# Minibinder mutations against a sigma-70 region 4 protein

The target is an RNA polymerase sigma-70 region 4 domain-containing protein from Eubacteriales.

Target sequence: MNGNIEKIDQKKAFLQSYQALIVSIKTLGNLLVRLEEEQNQLFSILSRFSGIGQVEVEMSDICSCLREQLREKNQICKRIVKDVSLMDSEIEKDILLLKYISGYTWEEISEMTNYSLRQVYNIHNHALKHFSM

Starting binder: NLTAEEIAGLPPPERRRVMRRLSREAAAVNRRMLPLVEPSEADFPGGPAGKQRAIAIVEKYIAFFEARA

Here is the predicted structure of the unmutated complex.
């Protein structure tokens, strides 16, 4: 009983992470572009100094860290979409896509699907049980 | 924009002026990078440890170049 609830909570947290990951990916991507611009300026200045190799290595490590995290977050986002897309039930799949990928409210989903709000919640509960992560 | 060789060939007072200017420019770049690496852990990869490492690198080079400006 408690293990079943914890598993549903884990699936819900996994699905809920999609929107936060998308925002994080956009934020990190913008950070990387801005950092690369500044680092290119720094490296141009450093070309006029002797002994610049350690500065370039350490600064490049910052961008490498960002690229790795960006890759990791993108992999998680792709896995979430793939796992939802593999669901057998079309309506359960559509509810998860509308809620967690497209970010609609439950009320909006009720209007879009012509199911009552109670039925949307019921379909969502069944979808979480069937969802495989 | 002078190369490292051209700078090395300048008279010492002029070379010192150029090197101080370049050091100020490098410090300014690092100071612009600092707010890019300081955002909340939600915005920077590696969490607190990765953020601390990035901050430490940028701060080190702010201090390095400001000392030479």
């Amino acid at each position: 009983m408690n293990g079943n609830i914890e598993k549903i909570d884990q699936k819900k947290a996994f699905l809920q992470s999609y929107q936060a990951l998308i925002v994080s990916i956009k934020t990190l991507g913008n950070l990387l572009v801005r950092l690369e611009e500044e680092q290119n300026q720094l490296f141009s200045i450093l070309s006029r100094f002797s002994g610049i190799g350690q500065v370039e290595v350490e600064m490049s490590d910052i961008c490498s860290c960002l690229r790795e995290q960006l890759r990791e977050k993108n992999q998680i986002c792709k896995r979430i979409v793939k796992d939802v897309s593999l669901m057998d039930s079309e309506i359960e799949k559509d509810i998860l896509l509308l809620k967690y990928i497209s970010g609609y409210t439950w009320e909006e989903i009720s209007e879009m699907t012509n199911y009552s709000l109670r039925q949307v919640y019921n379909i969502h509960n069944h979808a979480l049980k069937h969802f495989s992560m | 924009n002078l190369t490292a060789e051209e700078i090395a060939g300048l008279p010492p007072p002029e070379r010192r002026r150029v090197m101080r200017r370049l050091s100020r420019e490098a410090a300014a770049v690092n100071r612009r990078m600092l707010p890019l690496v300081e955002p909340s852990e939600a915005d920077f990869p590696g969490g607190p440890a990765g953020k601390q490492r990035a901050i430490a690198i940028v701060e080190k080079y702010i201090a390095f170049f400001e000392a030479r400006a």

All structures and outcomes here are computed predictions, and none has been measured.

## A4S and I57M

With A4S and I57M, binding is expected to stay level with the template, the best design so far, which here is the starting binder. Serine keeps alanine's contact with target R48, and methionine, in helix 3, rests against target E58, M59 and I62 as isoleucine does. Neither mutation is kept.

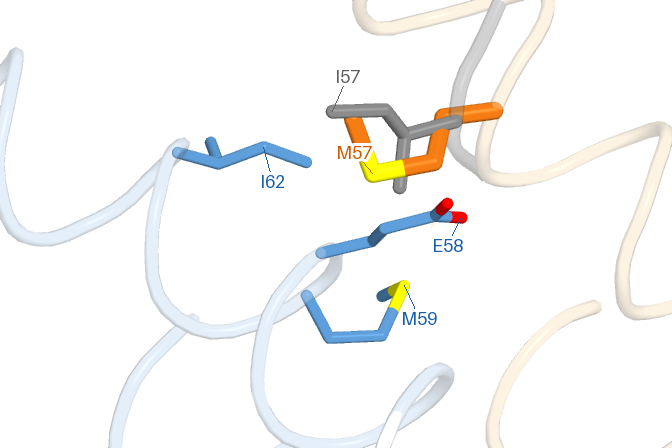
I57M beside target E58, M59 and I62, with the old side chain gray, the new one orange and target residues blue. These views use one predicted model apiece and draw its polar contacts as dashes; a bond that most other predictions lack is treated as absent in the text.

## P45Q

Predicted engagement of the target by the P45Q variant is essentially unchanged. The proline, in the loop between binder helices 2 and 3, lies against target L28, C65, L66 and Q69, whereas glutamine retains only C65. This suggests that proline's broader packing adds little. The template stays.

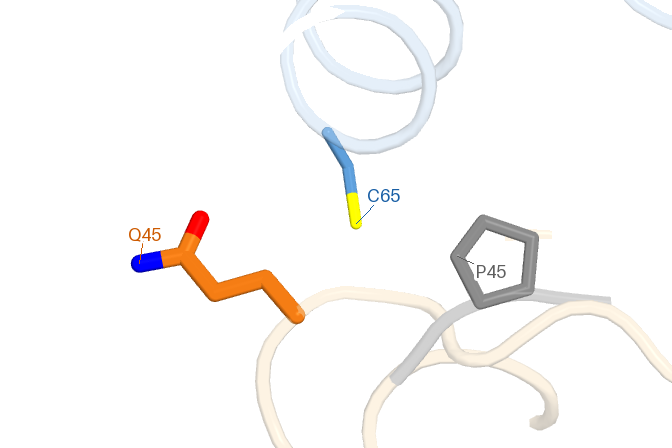
P45Q near target C65, with the old binder overlaid on the new pose.

## K60T and F65Y

The variant with K60T and F65Y shows a predicted loss of affinity. In helix 3, threonine gives up lysine's salt bridge to target E58, while tyrosine preserves the ring's contact with target L46. The missing charge pair is a plausible cause, although neither mutation is tested alone. Both are dropped.

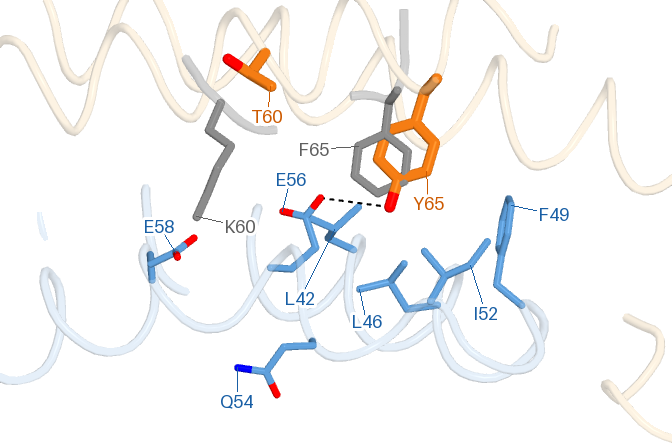
F65Y and K60T with target residues including L46, F49 and E58.

## N1M and N30L

N1M and N30L in the binder are expected to raise affinity. In helix 2, N30 only grazes target L42 and M59, but leucine packs against both, placing a nonpolar side chain on a nonpolar patch. Residue 1 contacts target R48 either way, so N30L is the likelier contributor, though the pair is not separated. This variant becomes the template.

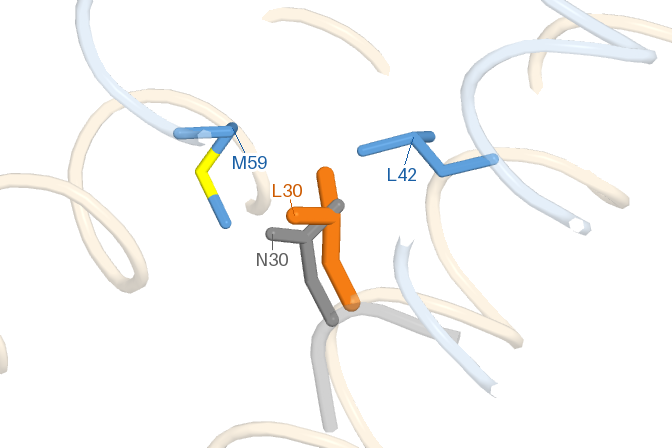
N30L beside target L42 and M59.

## T3W and L36F

In this model, T3W and L36F appear to leave the binder worse at binding the target. Residue 3 stays peripheral, brushing target S47 instead of R48. In helix 2, F36 retains leucine's contacts with target R34 and L35, but neighboring binder V37 loses target L35. The bulkier ring may disturb the local fit. The template is retained.

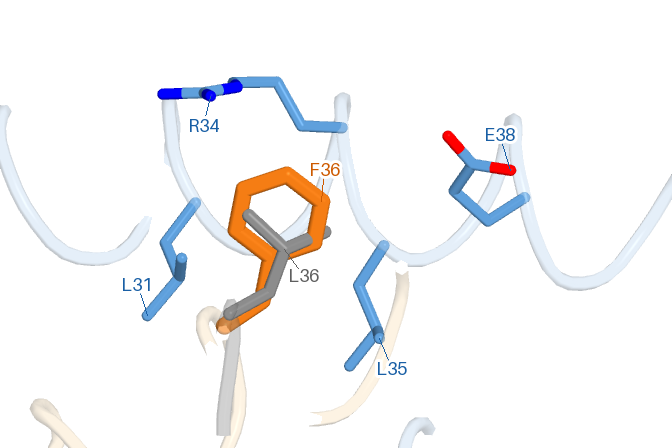
L36F among target L31, R34, L35 and E38.

## I7Q and F65W

Once I7Q and F65W are introduced, binding is expected to decrease relative to the template. Residue 7 in helix 1 still meets target R48, although binder A4 no longer does. Tryptophan keeps phenylalanine's contacts with target L46 and F49 and also reaches I52. The contacts give no clear explanation, and the variant is set aside.

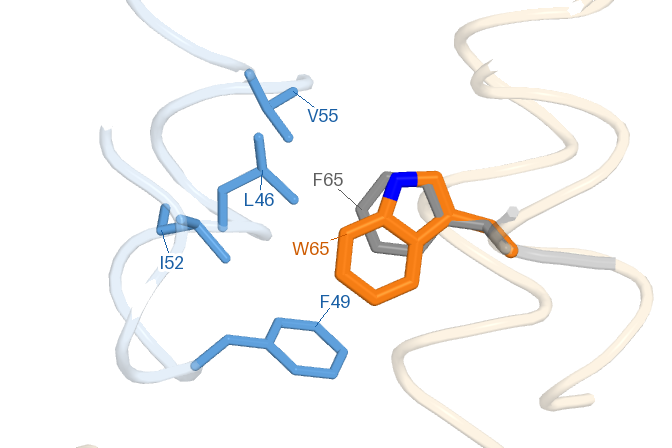
F65W with target L46, F49, I52 and V55.

## E25M and P45S

With E25M and P45S, modelled engagement of the target holds about steady. Methionine in helix 2 settles against target I45, which glutamate hardly reaches. In the loop, serine keeps proline's contact with target C65 but loses Q69. These changes may offset each other or simply matter little, and neither is carried forward.

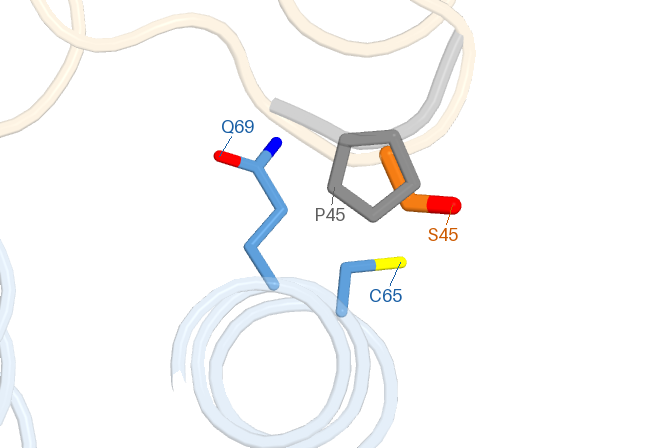
P45S near target C65 and Q69.

## V58A and R68K

Combining V58A and R68K gives a predicted affinity loss. Binder V58 in helix 3 leans on target M59, and the shorter alanine makes no lasting contact. R68 has no stable partner on the target, and lysine there only skims target F49. Lost nonpolar packing at position 58 is the simpler explanation. The template stands.

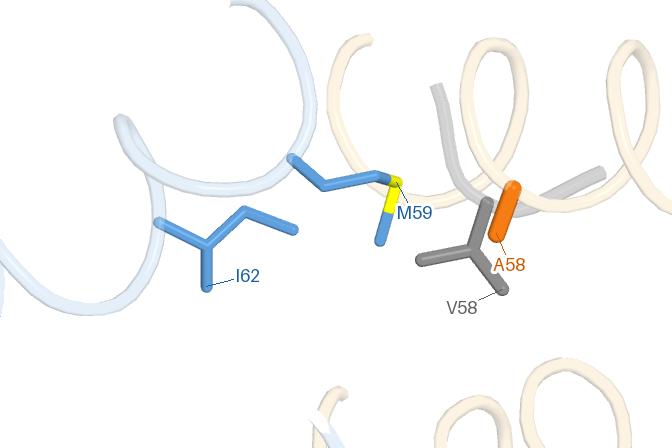
V58A with target M59 and I62.

## A4S and V58A

A4S and V58A together are expected to lower affinity. Residue 4 goes from packing against target R48 to glancing contact with S47 and R48, and A58 again loses target M59. Both variants containing V58A fare worse, while A4S is tolerated in an earlier pairing, which points toward the loss of valine without proving it. Neither is kept.

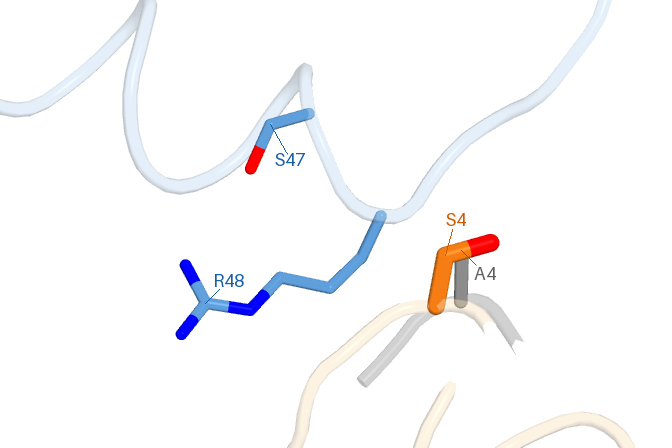
A4S beside target S47 and R48.

## I7E and A26M

In this model, I7E and A26M appear to make the binder far worse at binding. E7 replaces isoleucine's packing against target R48 with a salt bridge. In helix 2, methionine presses against target L42, I45, L46 and F49, a surface that alanine scarcely touches. Meanwhile, binder M1 loses target R48 and binder F65 loses target L46. Methionine may be too large here, making its contacts at the expense of the surrounding fit, but I7E could also contribute. Both are discarded.

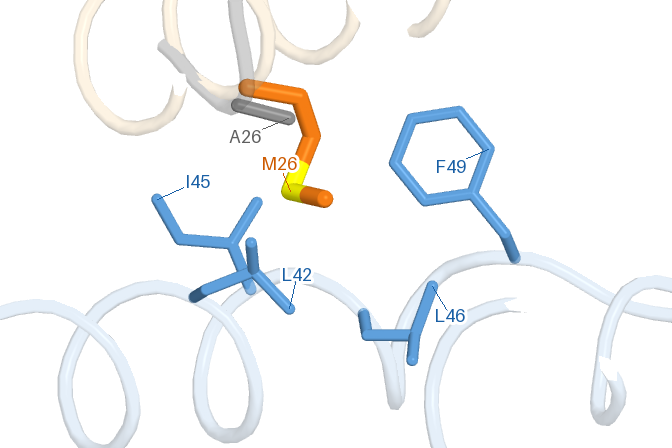
A26M among target L42, I45, L46 and F49.

## K60Q and Y61E

With K60Q and Y61E, binding is expected to fall far below that of the template. In the template, K60 forms a salt bridge with target E58, while Y61 hydrogen-bonds to that glutamate and packs against it and target V55. The variant cannot be placed reliably, so its contacts are unknown. Removing a positive charge and adding a negative one near target E58 plausibly turns attraction into repulsion. The template stays.

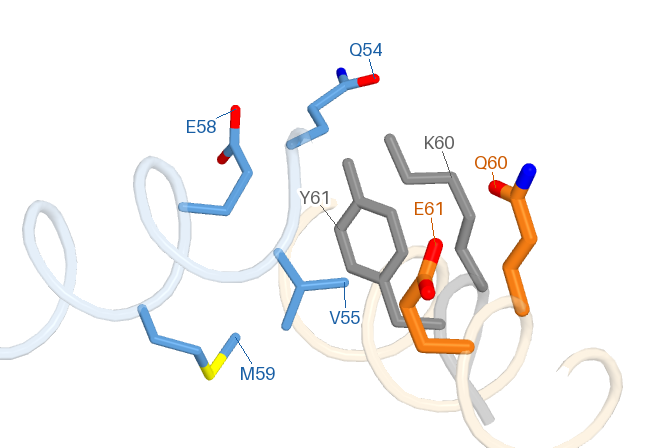
Y61E and K60Q with target Q54, V55, E58 and M59.

## I57T

Predicted engagement by the I57T variant remains about the same. Isoleucine touches target E58 and I62, and the smaller, more polar threonine touches only E58. Together with the earlier methionine, this suggests that binder position 57 is permissive. The mutation is not adopted.

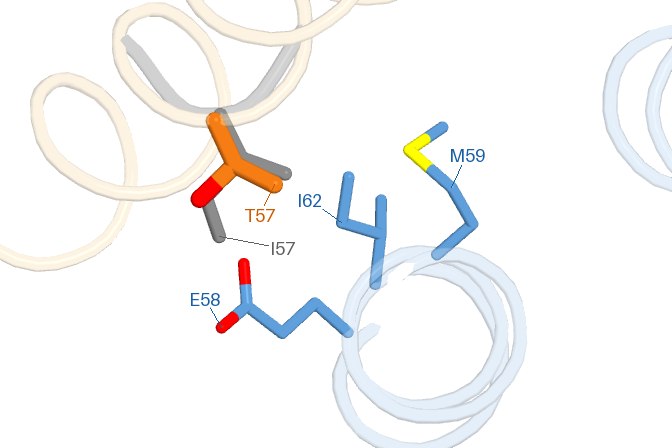
I57T beside target E58, M59 and I62.

## A4P and V37L

The variant with A4P and V37L shows a predicted affinity gain. Proline only brushes target S47 and R48, where alanine packs against R48. Leucine, at the end of helix 2, contacts target L35 as valine does. New packing appears elsewhere, between binder D43 and target Q69 and between binder F64 and target I52. A small shift in the binder's seating may be responsible, though neither mutation can be singled out. Both enter the template.

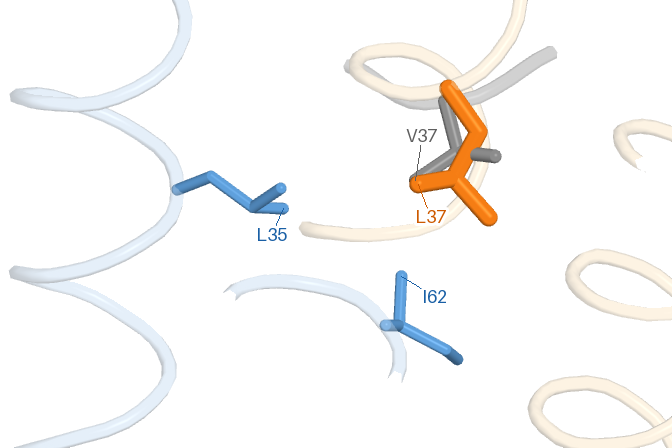
V37L with target L35 and I62.

## P35S

P35S in the binder is expected to raise affinity. Neither proline nor serine at this helix 2 position holds a contact with the target, so the effect is probably indirect. Proline lacks the backbone NH used in helical hydrogen bonds, and replacing it may let the helix and following loop resettle.

In that loop, S40 gains target L31, A42 gains target L28, and D43 forms a backbone hydrogen bond with target Q69. In exchange, binder M33, L36 and D43 lose target Q39, L31 and L28, respectively. This variant becomes the template.

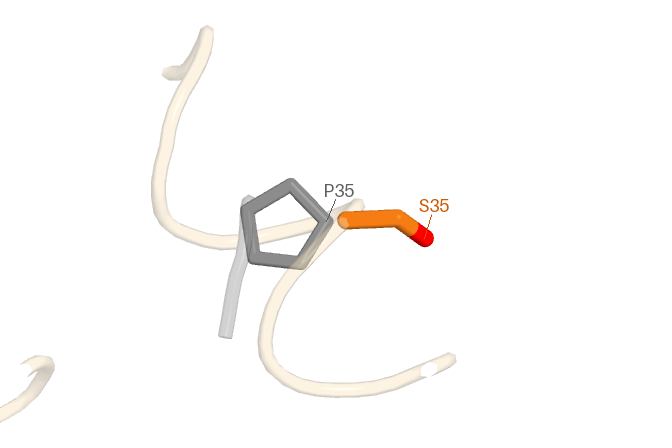
P35S, with no target residue near enough to draw.

## I57T and Y61N

In this model, I57T and Y61N appear to leave binding no better or worse. T57 keeps isoleucine's contacts with target E58 and I62. N61 loses tyrosine's packing against target E58 but still hydrogen-bonds to it and touches target V55. The hydrogen bond may therefore matter more than the aromatic ring. The template is unchanged.

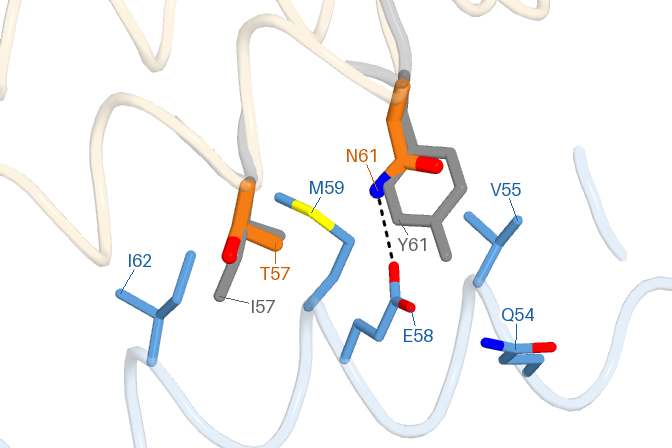
Y61N and I57T with target residues including V55, E58 and I62.

## R32L and P45F

Once R32L and P45F are made, binding is expected to stay level with the template. Leucine in helix 2 still lies against target E38, but gives up arginine's salt bridge to it and hydrogen bond to target Q41. F45 trades target C65 and Q69 for L66, and binder F44 gains target T27 and L28. New packing may compensate for the lost polar bonds. Neither mutation is kept.

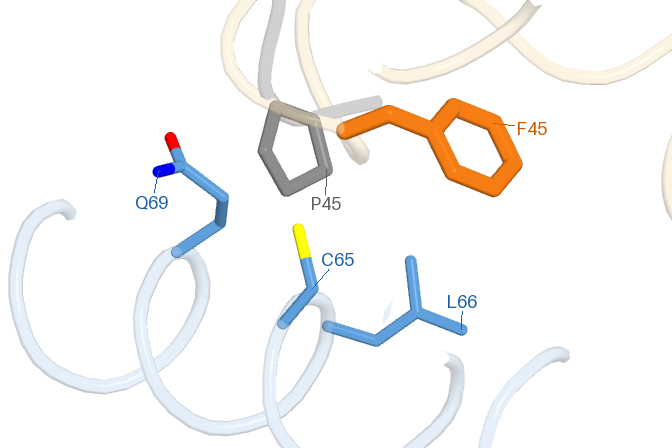
P45F near target C65, L66 and Q69.

## M1S and P4S

Modelled engagement persists largely unchanged with M1S and P4S. Serine at position 1 hardly reaches target R48, against which methionine packs, while serine at position 4 maintains proline's contact with that arginine. A long first side chain thus seems dispensable. The template stands.

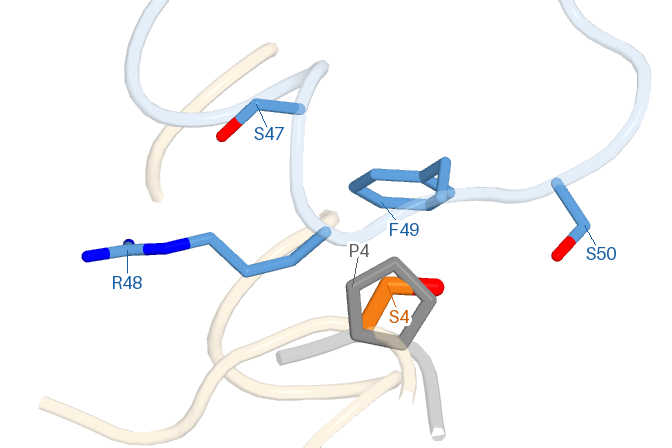
P4S with target S47, R48, F49 and S50.

## D43Y and V58I

Pairing D43Y with V58I brings a predicted affinity loss. Tyrosine preserves the loop's backbone hydrogen bond with target Q69 but loses aspartate's packing and salt bridge with target K73. Isoleucine keeps valine's contact with target M59 and adds I62. Binder L37, S40 and A42 also lose target L35, L31 and L28, respectively. The charge pair may help anchor the loop, although crowding by isoleucine cannot be excluded. Both are dropped.

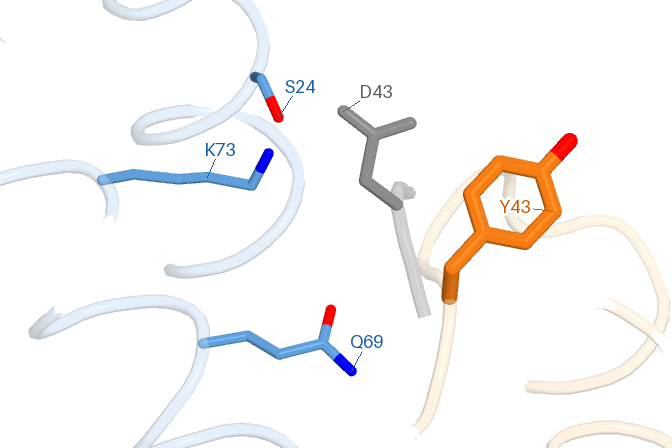
D43Y beside target S24, Q69 and K73.

## P4S and S23A

P4S and S23A are expected to leave affinity intact. Residue 4 still rests against target R48, and residue 23 in helix 2 only grazes target F49 as either serine or alanine. The similar contacts fit the level outcome, and the template stays.

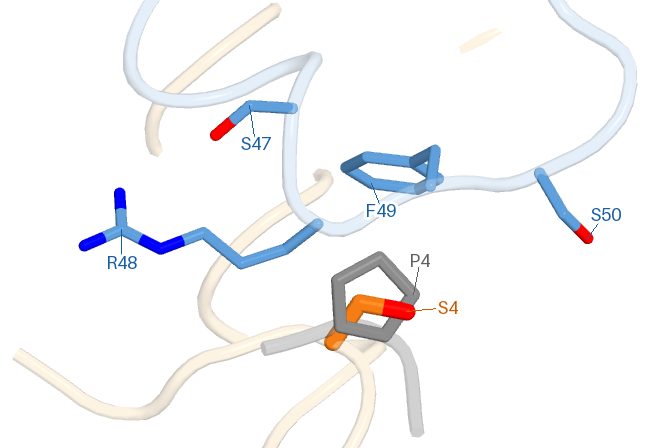
P4S alongside target S47, R48, F49 and S50.

## The best design and what the target favors

The best design carries N1M, A4P, N30L, P35S and V37L. It is predicted to bind far better than the starting binder, and its interface is modelled with confidence.

Final binder: MLTPEEIAGLPPPERRRVMRRLSREAAAVLRRMLSLLEPSEADFPGGPAGKQRAIAIVEKYIAFFEARA

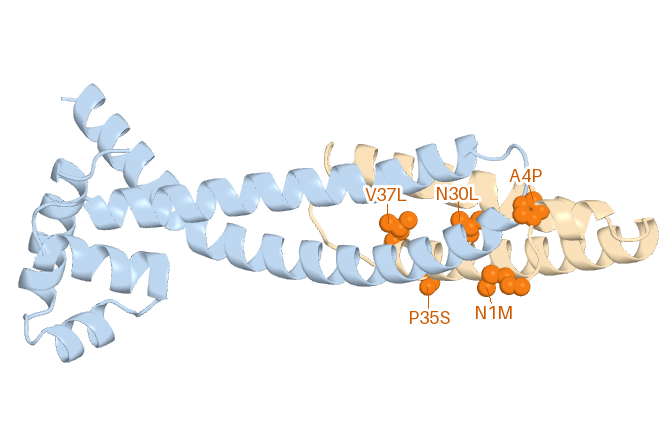
The final complex, with the target pale blue, the binder pale orange and side chains that differ from the start as orange spheres.

The predictions favor medium-sized nonpolar side chains along the target's helices: binder L30 against target L42 and M59, binder L36 and L37 against target L35, and binder V58 against target M59. Binder V29 and M33, never varied, extend this surface. At one end, binder I7, M19, L22 and F65 cover the patch around target R48 and F49.

Around this core, the predictions favor complementary polar groups: a positive charge at binder position 60 and a hydrogen-bond donor at 61 for target E58, and a negative charge at binder position 43 for target K73. Serine is preferred to proline at binder position 35, the only gain traced to a single mutation. Binder positions 45 and 57 accept varied side chains.

Most warnings come from paired mutations and remain inferences. The predictions argue against shrinking binder V58, adding bulk at positions 26, 36 or 65, making position 7 polar, or removing the charges at 43 and 60, especially when losing K60 is combined with an acidic residue facing target E58.